# Antibody substitutions against a Listeria Imm59 family immunity protein

A lysine directly ahead of a run of glutamates distinguished the site studied on an Imm59 family immunity protein from Listeria. Nearby lay an aspartate-bearing loop and a hydrophobic patch. The binder was an antibody Fv, numbered sequentially along each chain. All structures and binding effects came from computational models, and none was measured.

Target sequence: MKRIDELQNIIYVEKLPVNVYNDHDLQPFEVVLQKEEERYQVFSTNERAGLQGIIVNFHSEEEAFEDMIMKARLMKKNYY

Starting heavy and light chains: VH: EVQLVESGGGLVQPGGSLRLSCAASGFSDSIYGMSWVRQAPGKGLEWVASIRRSRNRIDYADSVKGRFTISADTSKNTAYLQMNSLRAEDTAVYYCARLSESGNRLDLWGQGTLVTVSS VL: DIQMTQSPSSLSASVGDRVTITCRASQDIIFFLAWYQQKPGKAPKLLIYSADTLKSGVPSRFSGSGSGTDFTLTISSLQPEDFATYYCQQGVRSRKTFGQGTKVEIK

Here is the predicted structure of the unmutated complex.
Amino acid sequence: MKRIDELQNIIYVEKLPVNVYNDHDLQPFEVVLQKEEERYQVFSTNERAGLQGIIVNFHSEEEAFEDMIMKARLMKKNYY
Amino acid sequence: EVQLVESGGGLVQPGGSLRLSCAASGFSDSIYGMSWVRQAPGKGLEWVASIRRSRNRIDYADSVKGRFTISADTSKNTAYLQMNSLRAEDTAVYYCARLSESGNRLDLWGQGTLVTVSS
Amino acid sequence: DIQMTQSPSSLSASVGDRVTITCRASQDIIFFLAWYQQKPGKAPKLLIYSADTLKSGVPSRFSGSGSGTDFTLTISSLQPEDFATYYCQQGVRSRKTFGQGTKVEIK
């Protein structure tokens, strides 16, 4: 099983509040992962579905997913 | 040299139907999605509909919802816009445009095809 | 839907002038803002995406800035080929919306 498949399973099993590859319009209190050219971008949304904090860029899809999961676990703990 | 070519425009009476096609040719990289954007004579740009390959997500402008249907045939690298119950206000040049991978911009446009809805 | 309001609707300028066009969103779009150029009888073409990133091949006299709700397109030294209509477009939602356009004309 590829590492990406394991990470996607974690998202599913833990019901993490994420938006991966622009699956849906931005919602409040989610962690977003999107691909922009050769970079993977991760950021969180605030109560207005605007930017919370900064946008972090990764060259590795695996690293971006790991960052998103870490942030989404925190998001779920703090706001859900 | 990727190109988008629209076809199927023409003159139609109110209440009529037309089907627009948007064929992609040249460079065969992944097409993540396609949109239709229209421009009435002397007016600005209006987004009409989009289809994204991932999860077959489809979205419509409220002005066309229920009357227009966007679809795609990936085997032909072609997107379609079925327009039913046409009204005079649908008169416009219809552009197809490629969505970027993130879906937040339109990075390649066709030449447009004119649809005229008139008695 | 998110309303996009451009200012001004039109302007007259001379070759060499610095031109500034603004775009305001009715709600926060982060930086998901694109700028397009359209010449008469032609399709629009993408100039800038993600508020400030030039598409490949776009001259460096074009620049974009802004985040949240207020965005600006600047042409540092207007050239004859830059007389066109410019549109902003929000890309934060799947349902795209465009500004009404800004026509840049020869003075």

Antibody residues are marked heavy or light, and other residues belong to the target. Each variant was compared with the parent sequence, the best design at that point.

## Heavy R to L at position 53

The predicted verdict on R to L at heavy position 53 was essentially unchanged binding. Neither side chain at this CDR-H2 position touched the target steadily. Heavy R55 lost its salt bridge to D23 and gained packing against Y21. The parent sequence was kept.

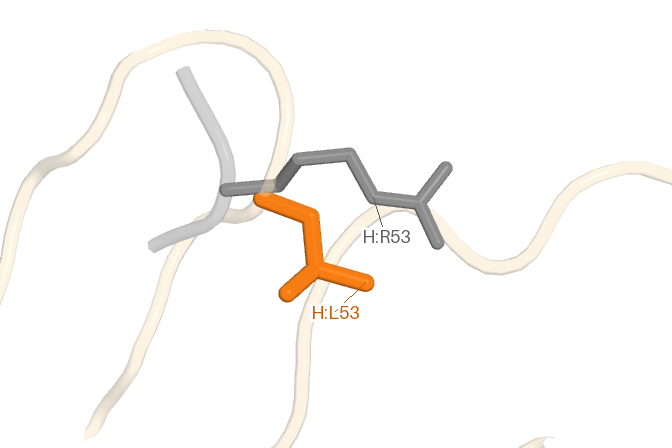
R to L at heavy position 53, with the old side chain gray, the new one orange, and no target residue (blue in other close-ups) near enough to draw. These views use one predicted model apiece and draw its polar contacts as dashes; a bond that most other predictions lack is treated as absent in the text.

## Heavy R to F at position 105

Modelled binding improved after R to F at heavy position 105. The CDR-H3 arginine had formed salt bridges with E36 and E37, whereas phenylalanine only grazed E36. However, heavy S100 and the heavy E101 backbone gained hydrogen bonds to E36, as did heavy R52 to the Y21 backbone. Better seating of the loops may have outweighed the lost charge pairing. This variant became the parent sequence.

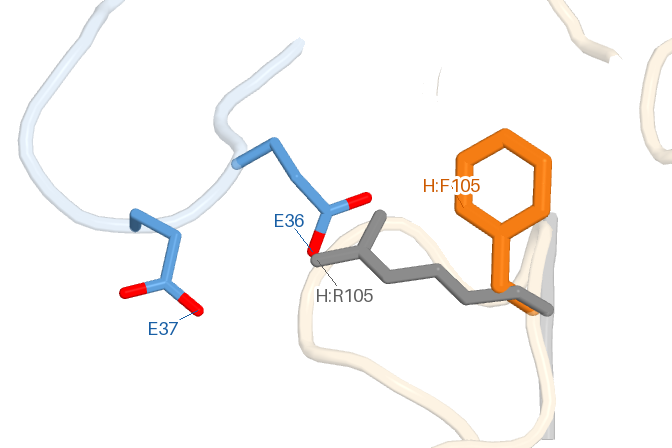
R to F at heavy position 105, with target E36 and E37.

## Heavy N to R at position 104

With N to R at heavy position 104, predicted affinity increased. Asparagine had hydrogen-bonded to Q34, and the longer arginine reached N22 as well, plausibly tying the target's strand and loop to CDR-H3. Light K55 gained a salt bridge to E37, although some light-chain packing on F43 and L26 was lost. The substitution was carried forward.

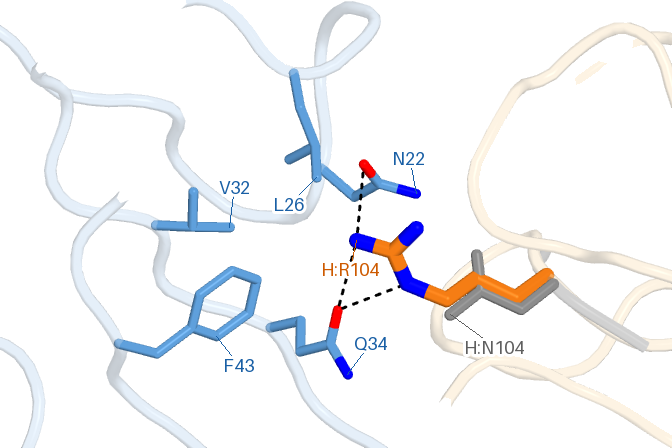
N to R at heavy position 104, with target N22, L26, V32, Q34 and F43.

## Light I to K at position 30

The mutant with I to K at light position 30 showed greatly diminished predicted binding. The CDR-L1 isoleucine had rested against G50 and L51, a nonpolar surface probably ill suited to a charge. The lysine variant could not be placed reliably on the target and was discarded.

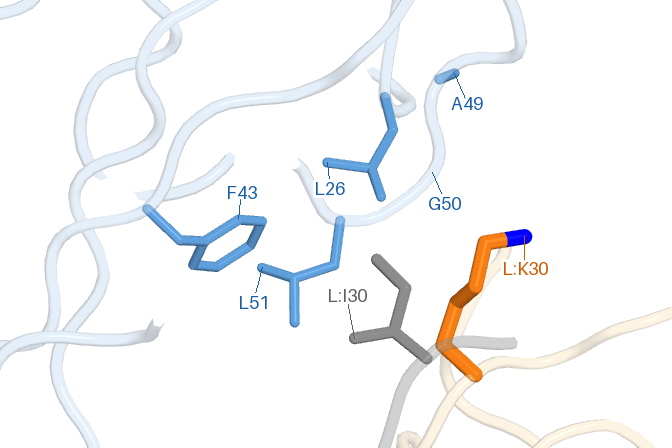
I to K at light position 30, with target L26, F43, A49, G50 and L51.

## Heavy S to R at position 102

When S to R was tried at heavy position 102, modelled binding dropped sharply. Serine had hydrogen-bonded to E36 and, through its backbone, to N22 and the K35 backbone. Arginine kept the N22 bond and leaned on Y21, but lost the others and brought positive charge near K35. Bulk and repulsion probably both contributed, and serine was retained.

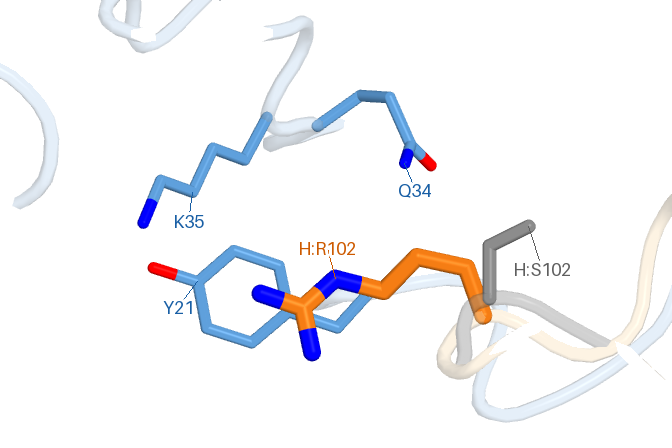
S to R at heavy position 102, the old binder laid onto the new pose, with target Y21, Q34 and K35.

## Light R to K at position 93

R to K at light position 93 had no appreciable predicted effect. Both long, basic side chains lay against D25 from CDR-L3, so the exchange preserved charge and contact alike. The parent sequence stood.

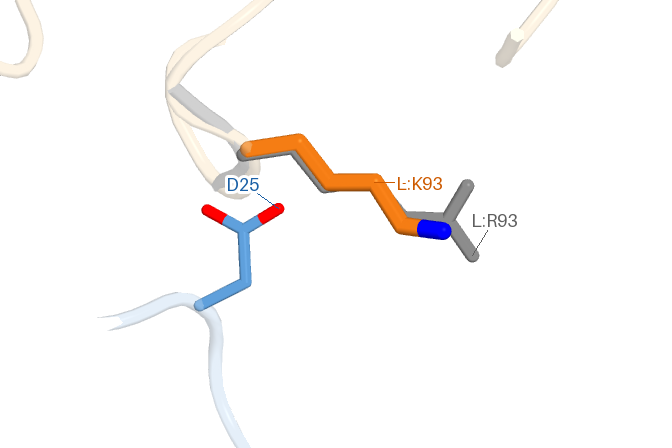
R to K at light position 93, with target D25.

## Light F to P at position 32

The computed verdict on F to P at light position 32 was much weaker binding. The aromatic ring had covered Q34 and F43, while proline made no lasting contact and may also have distorted CDR-L1. Hydrogen bonds from heavy S102 to K35 and heavy R104 to N22 disappeared too. The variant was rejected.

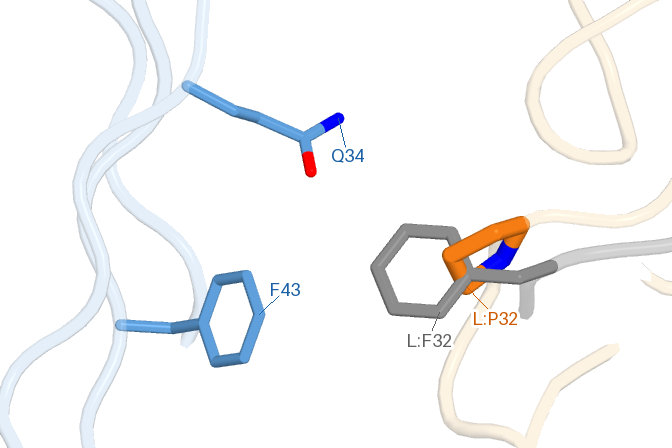
F to P at light position 32, with target Q34 and F43.

## Heavy R to L at position 104

Predicted binding fell steeply after R to L at heavy position 104. Leucine merely brushed N22 and Q34 and could not replace arginine's hydrogen bonds to them. With the earlier asparagine result, this suggested that these amides favored a long hydrogen-bond donor. Arginine stayed.

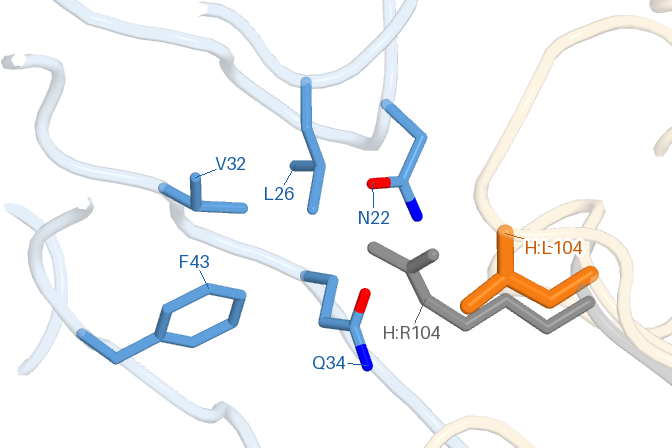
R to L at heavy position 104, with target N22, L26, V32, Q34 and F43.

## Heavy S to D at position 102

With S to D at heavy position 102, expected affinity decreased greatly. No dependable pose emerged, so the new contacts were unknown. A carboxylate could have repelled E36, to which serine had hydrogen-bonded. Since arginine had also fared badly, the position appeared to need a small, uncharged residue, and serine remained.

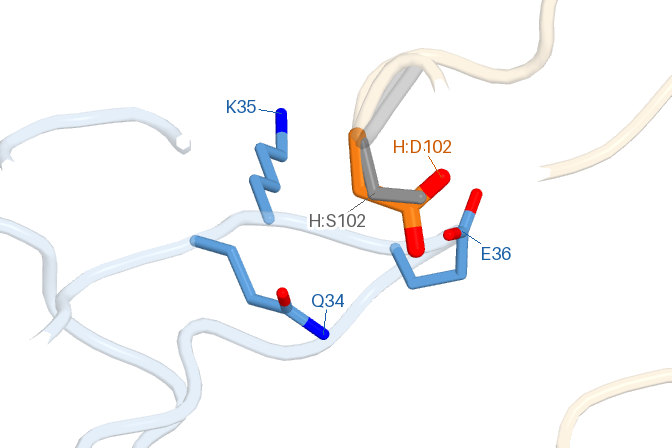
S to D at heavy position 102, the variant laid onto the earlier design's pose, with target Q34, K35 and E36.

## Heavy F to Y at position 105

The mutant with F to Y at heavy position 105 preserved predicted binding. Tyrosine lay more fully against E36, while heavy R55 lost its packing on D23. Either aromatic ring seemed acceptable, and phenylalanine was kept.

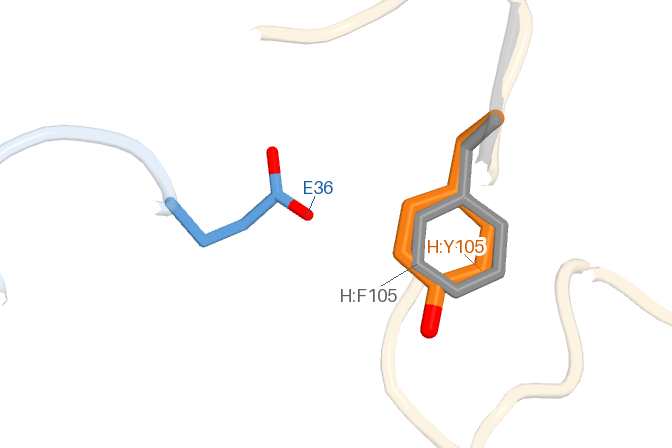
F to Y at heavy position 105, with target E36.

## Light R to N at position 93

When R to N was tried at light position 93, modelled binding held steady. Asparagine still touched D25 and added a hydrogen bond to the L26 backbone. Positive charge therefore seemed unnecessary here, despite the adjacent aspartate. The substitution was not adopted.

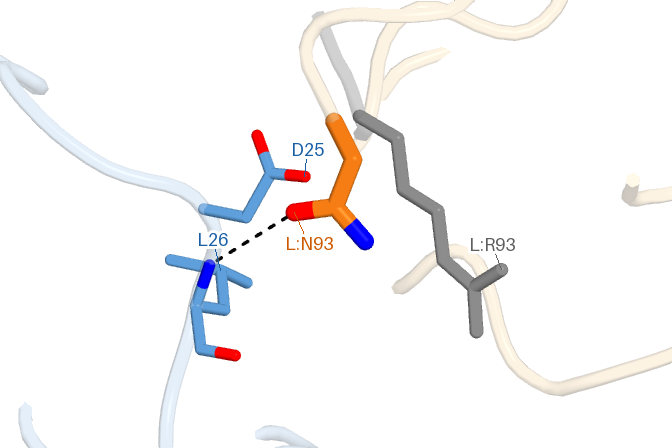
R to N at light position 93, with target D25 and L26.

## Heavy R to Y at position 55

R to Y at heavy position 55 was predicted to be roughly neutral. Arginine's packing and salt bridge with D23 gave way to tyrosine packing on Y21, which may have compensated. Heavy R57 lay against D23 but lost its hydrogen bond to that residue's backbone. The parent sequence was unchanged.

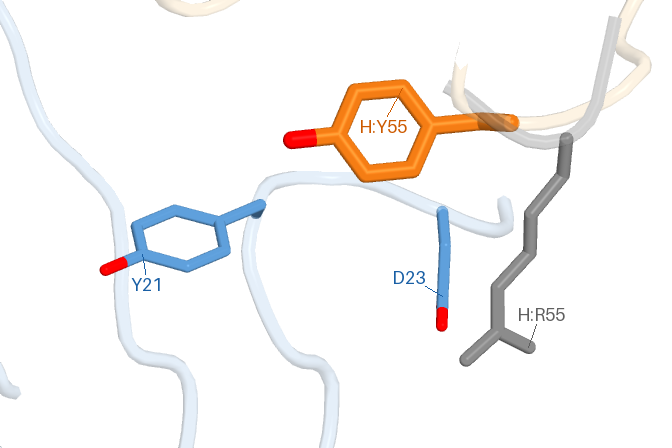
R to Y at heavy position 55, with target Y21 and D23.

## Heavy E to K at position 101

The modelled verdict on E to K at heavy position 101 was severely reduced binding. Glutamate had formed a salt bridge with K35, and lysine put a like charge there instead. A new salt bridge to E38 and a hydrogen bond to the E37 backbone apparently could not offset this, and links from heavy R55 to D23 and heavy R104 to N22 were also lost. Glutamate was retained.

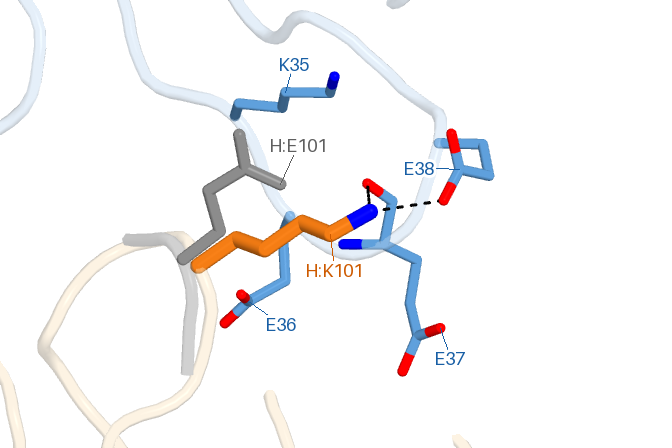
E to K at heavy position 101, with target K35, E36, E37 and E38.

## Light D to S at position 52

Computed binding was about the same after D to S at light position 52. Neither residue engaged the target consistently from CDR-L2, so removing the charge probably mattered little. The variant was set aside.

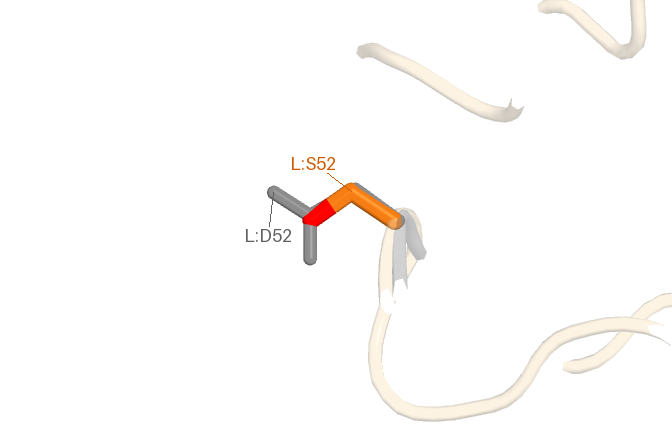
D to S at light position 52, with no target residue near enough to draw.

## Light F to K at position 31

With F to K at light position 31, predicted affinity increased. Phenylalanine had rested on I55. Lysine made no persistent contact, but neighboring light F32 took over that packing. Removing one ring may have let the other settle, although the contacts did not establish the cause. This variant became the parent sequence.

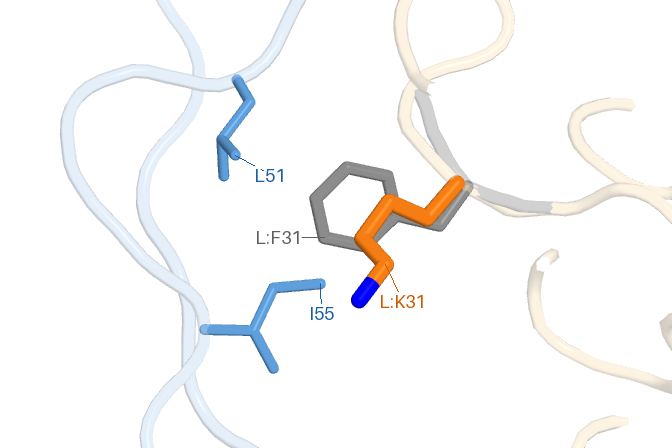
F to K at light position 31, with target L51 and I55.

## Heavy R to A at position 52

The mutant with R to A at heavy position 52 largely preserved modelled binding. Arginine had packed against N22 and hydrogen-bonded to the Y21 and N22 backbones, contacts that alanine lacked. Heavy R57 switched its hydrogen bond from the D23 backbone to that of N22, perhaps filling the gap. The parent sequence was kept.

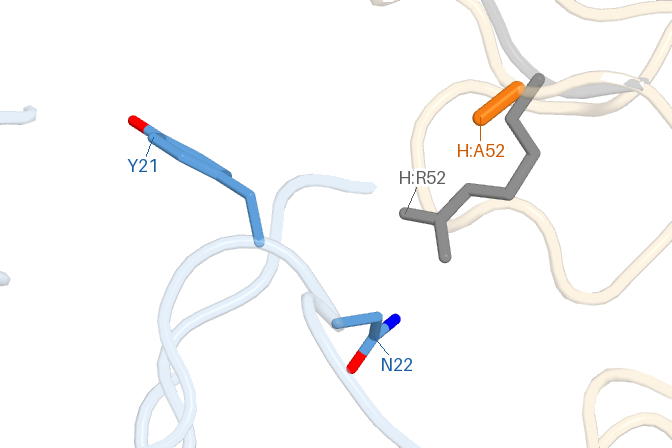
R to A at heavy position 52, with target Y21 and N22.

## The final design and the target's preferences

The best design combined R to F at heavy position 105, N to R at heavy position 104 and F to K at light position 31. Its interface was modelled with confidence, and its predicted binding was far better than the starting antibody's.

Final heavy and light chains: VH: EVQLVESGGGLVQPGGSLRLSCAASGFSDSIYGMSWVRQAPGKGLEWVASIRRSRNRIDYADSVKGRFTISADTSKNTAYLQMNSLRAEDTAVYYCARLSESGRFLDLWGQGTLVTVSS VL: DIQMTQSPSSLSASVGDRVTITCRASQDIIKFLAWYQQKPGKAPKLLIYSADTLKSGVPSRFSGSGSGTDFTLTISSLQPEDFATYYCQQGVRSRKTFGQGTKVEIK

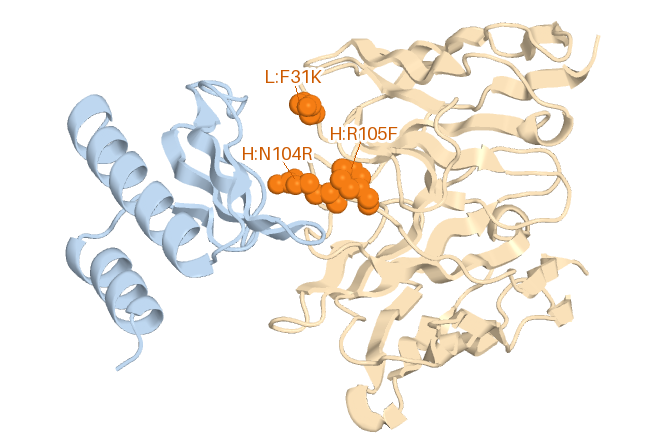
The whole final complex, with the target pale blue, the binder pale orange and side chains that differ from the start as orange spheres.

The predictions favored a CDR-H3 matched closely to Q34, K35 and E36. This meant an acid at heavy 101 facing K35, a small, neutral serine at heavy 102 bonding to E36, and a long donor at heavy 104 spanning N22 and Q34. At heavy 105, an aromatic ring was preferred to arginine. They also favored hydrophobic CDR-L1 contacts, with isoleucine at light 30 against G50 and L51 and phenylalanine at light 32 against Q34, F43 and I55, while lysine outperformed phenylalanine at light 31. Heavy 52, 53 and 55 and light 52 and 93 tolerated the substitutions tried.

The models disfavored positive charge beside K35, either charge at heavy 102, leucine at heavy 104, lysine at light 30 and proline at light 32. Although the site was rich in acids, the predictions favored matching each local partner over simply adding positive charge.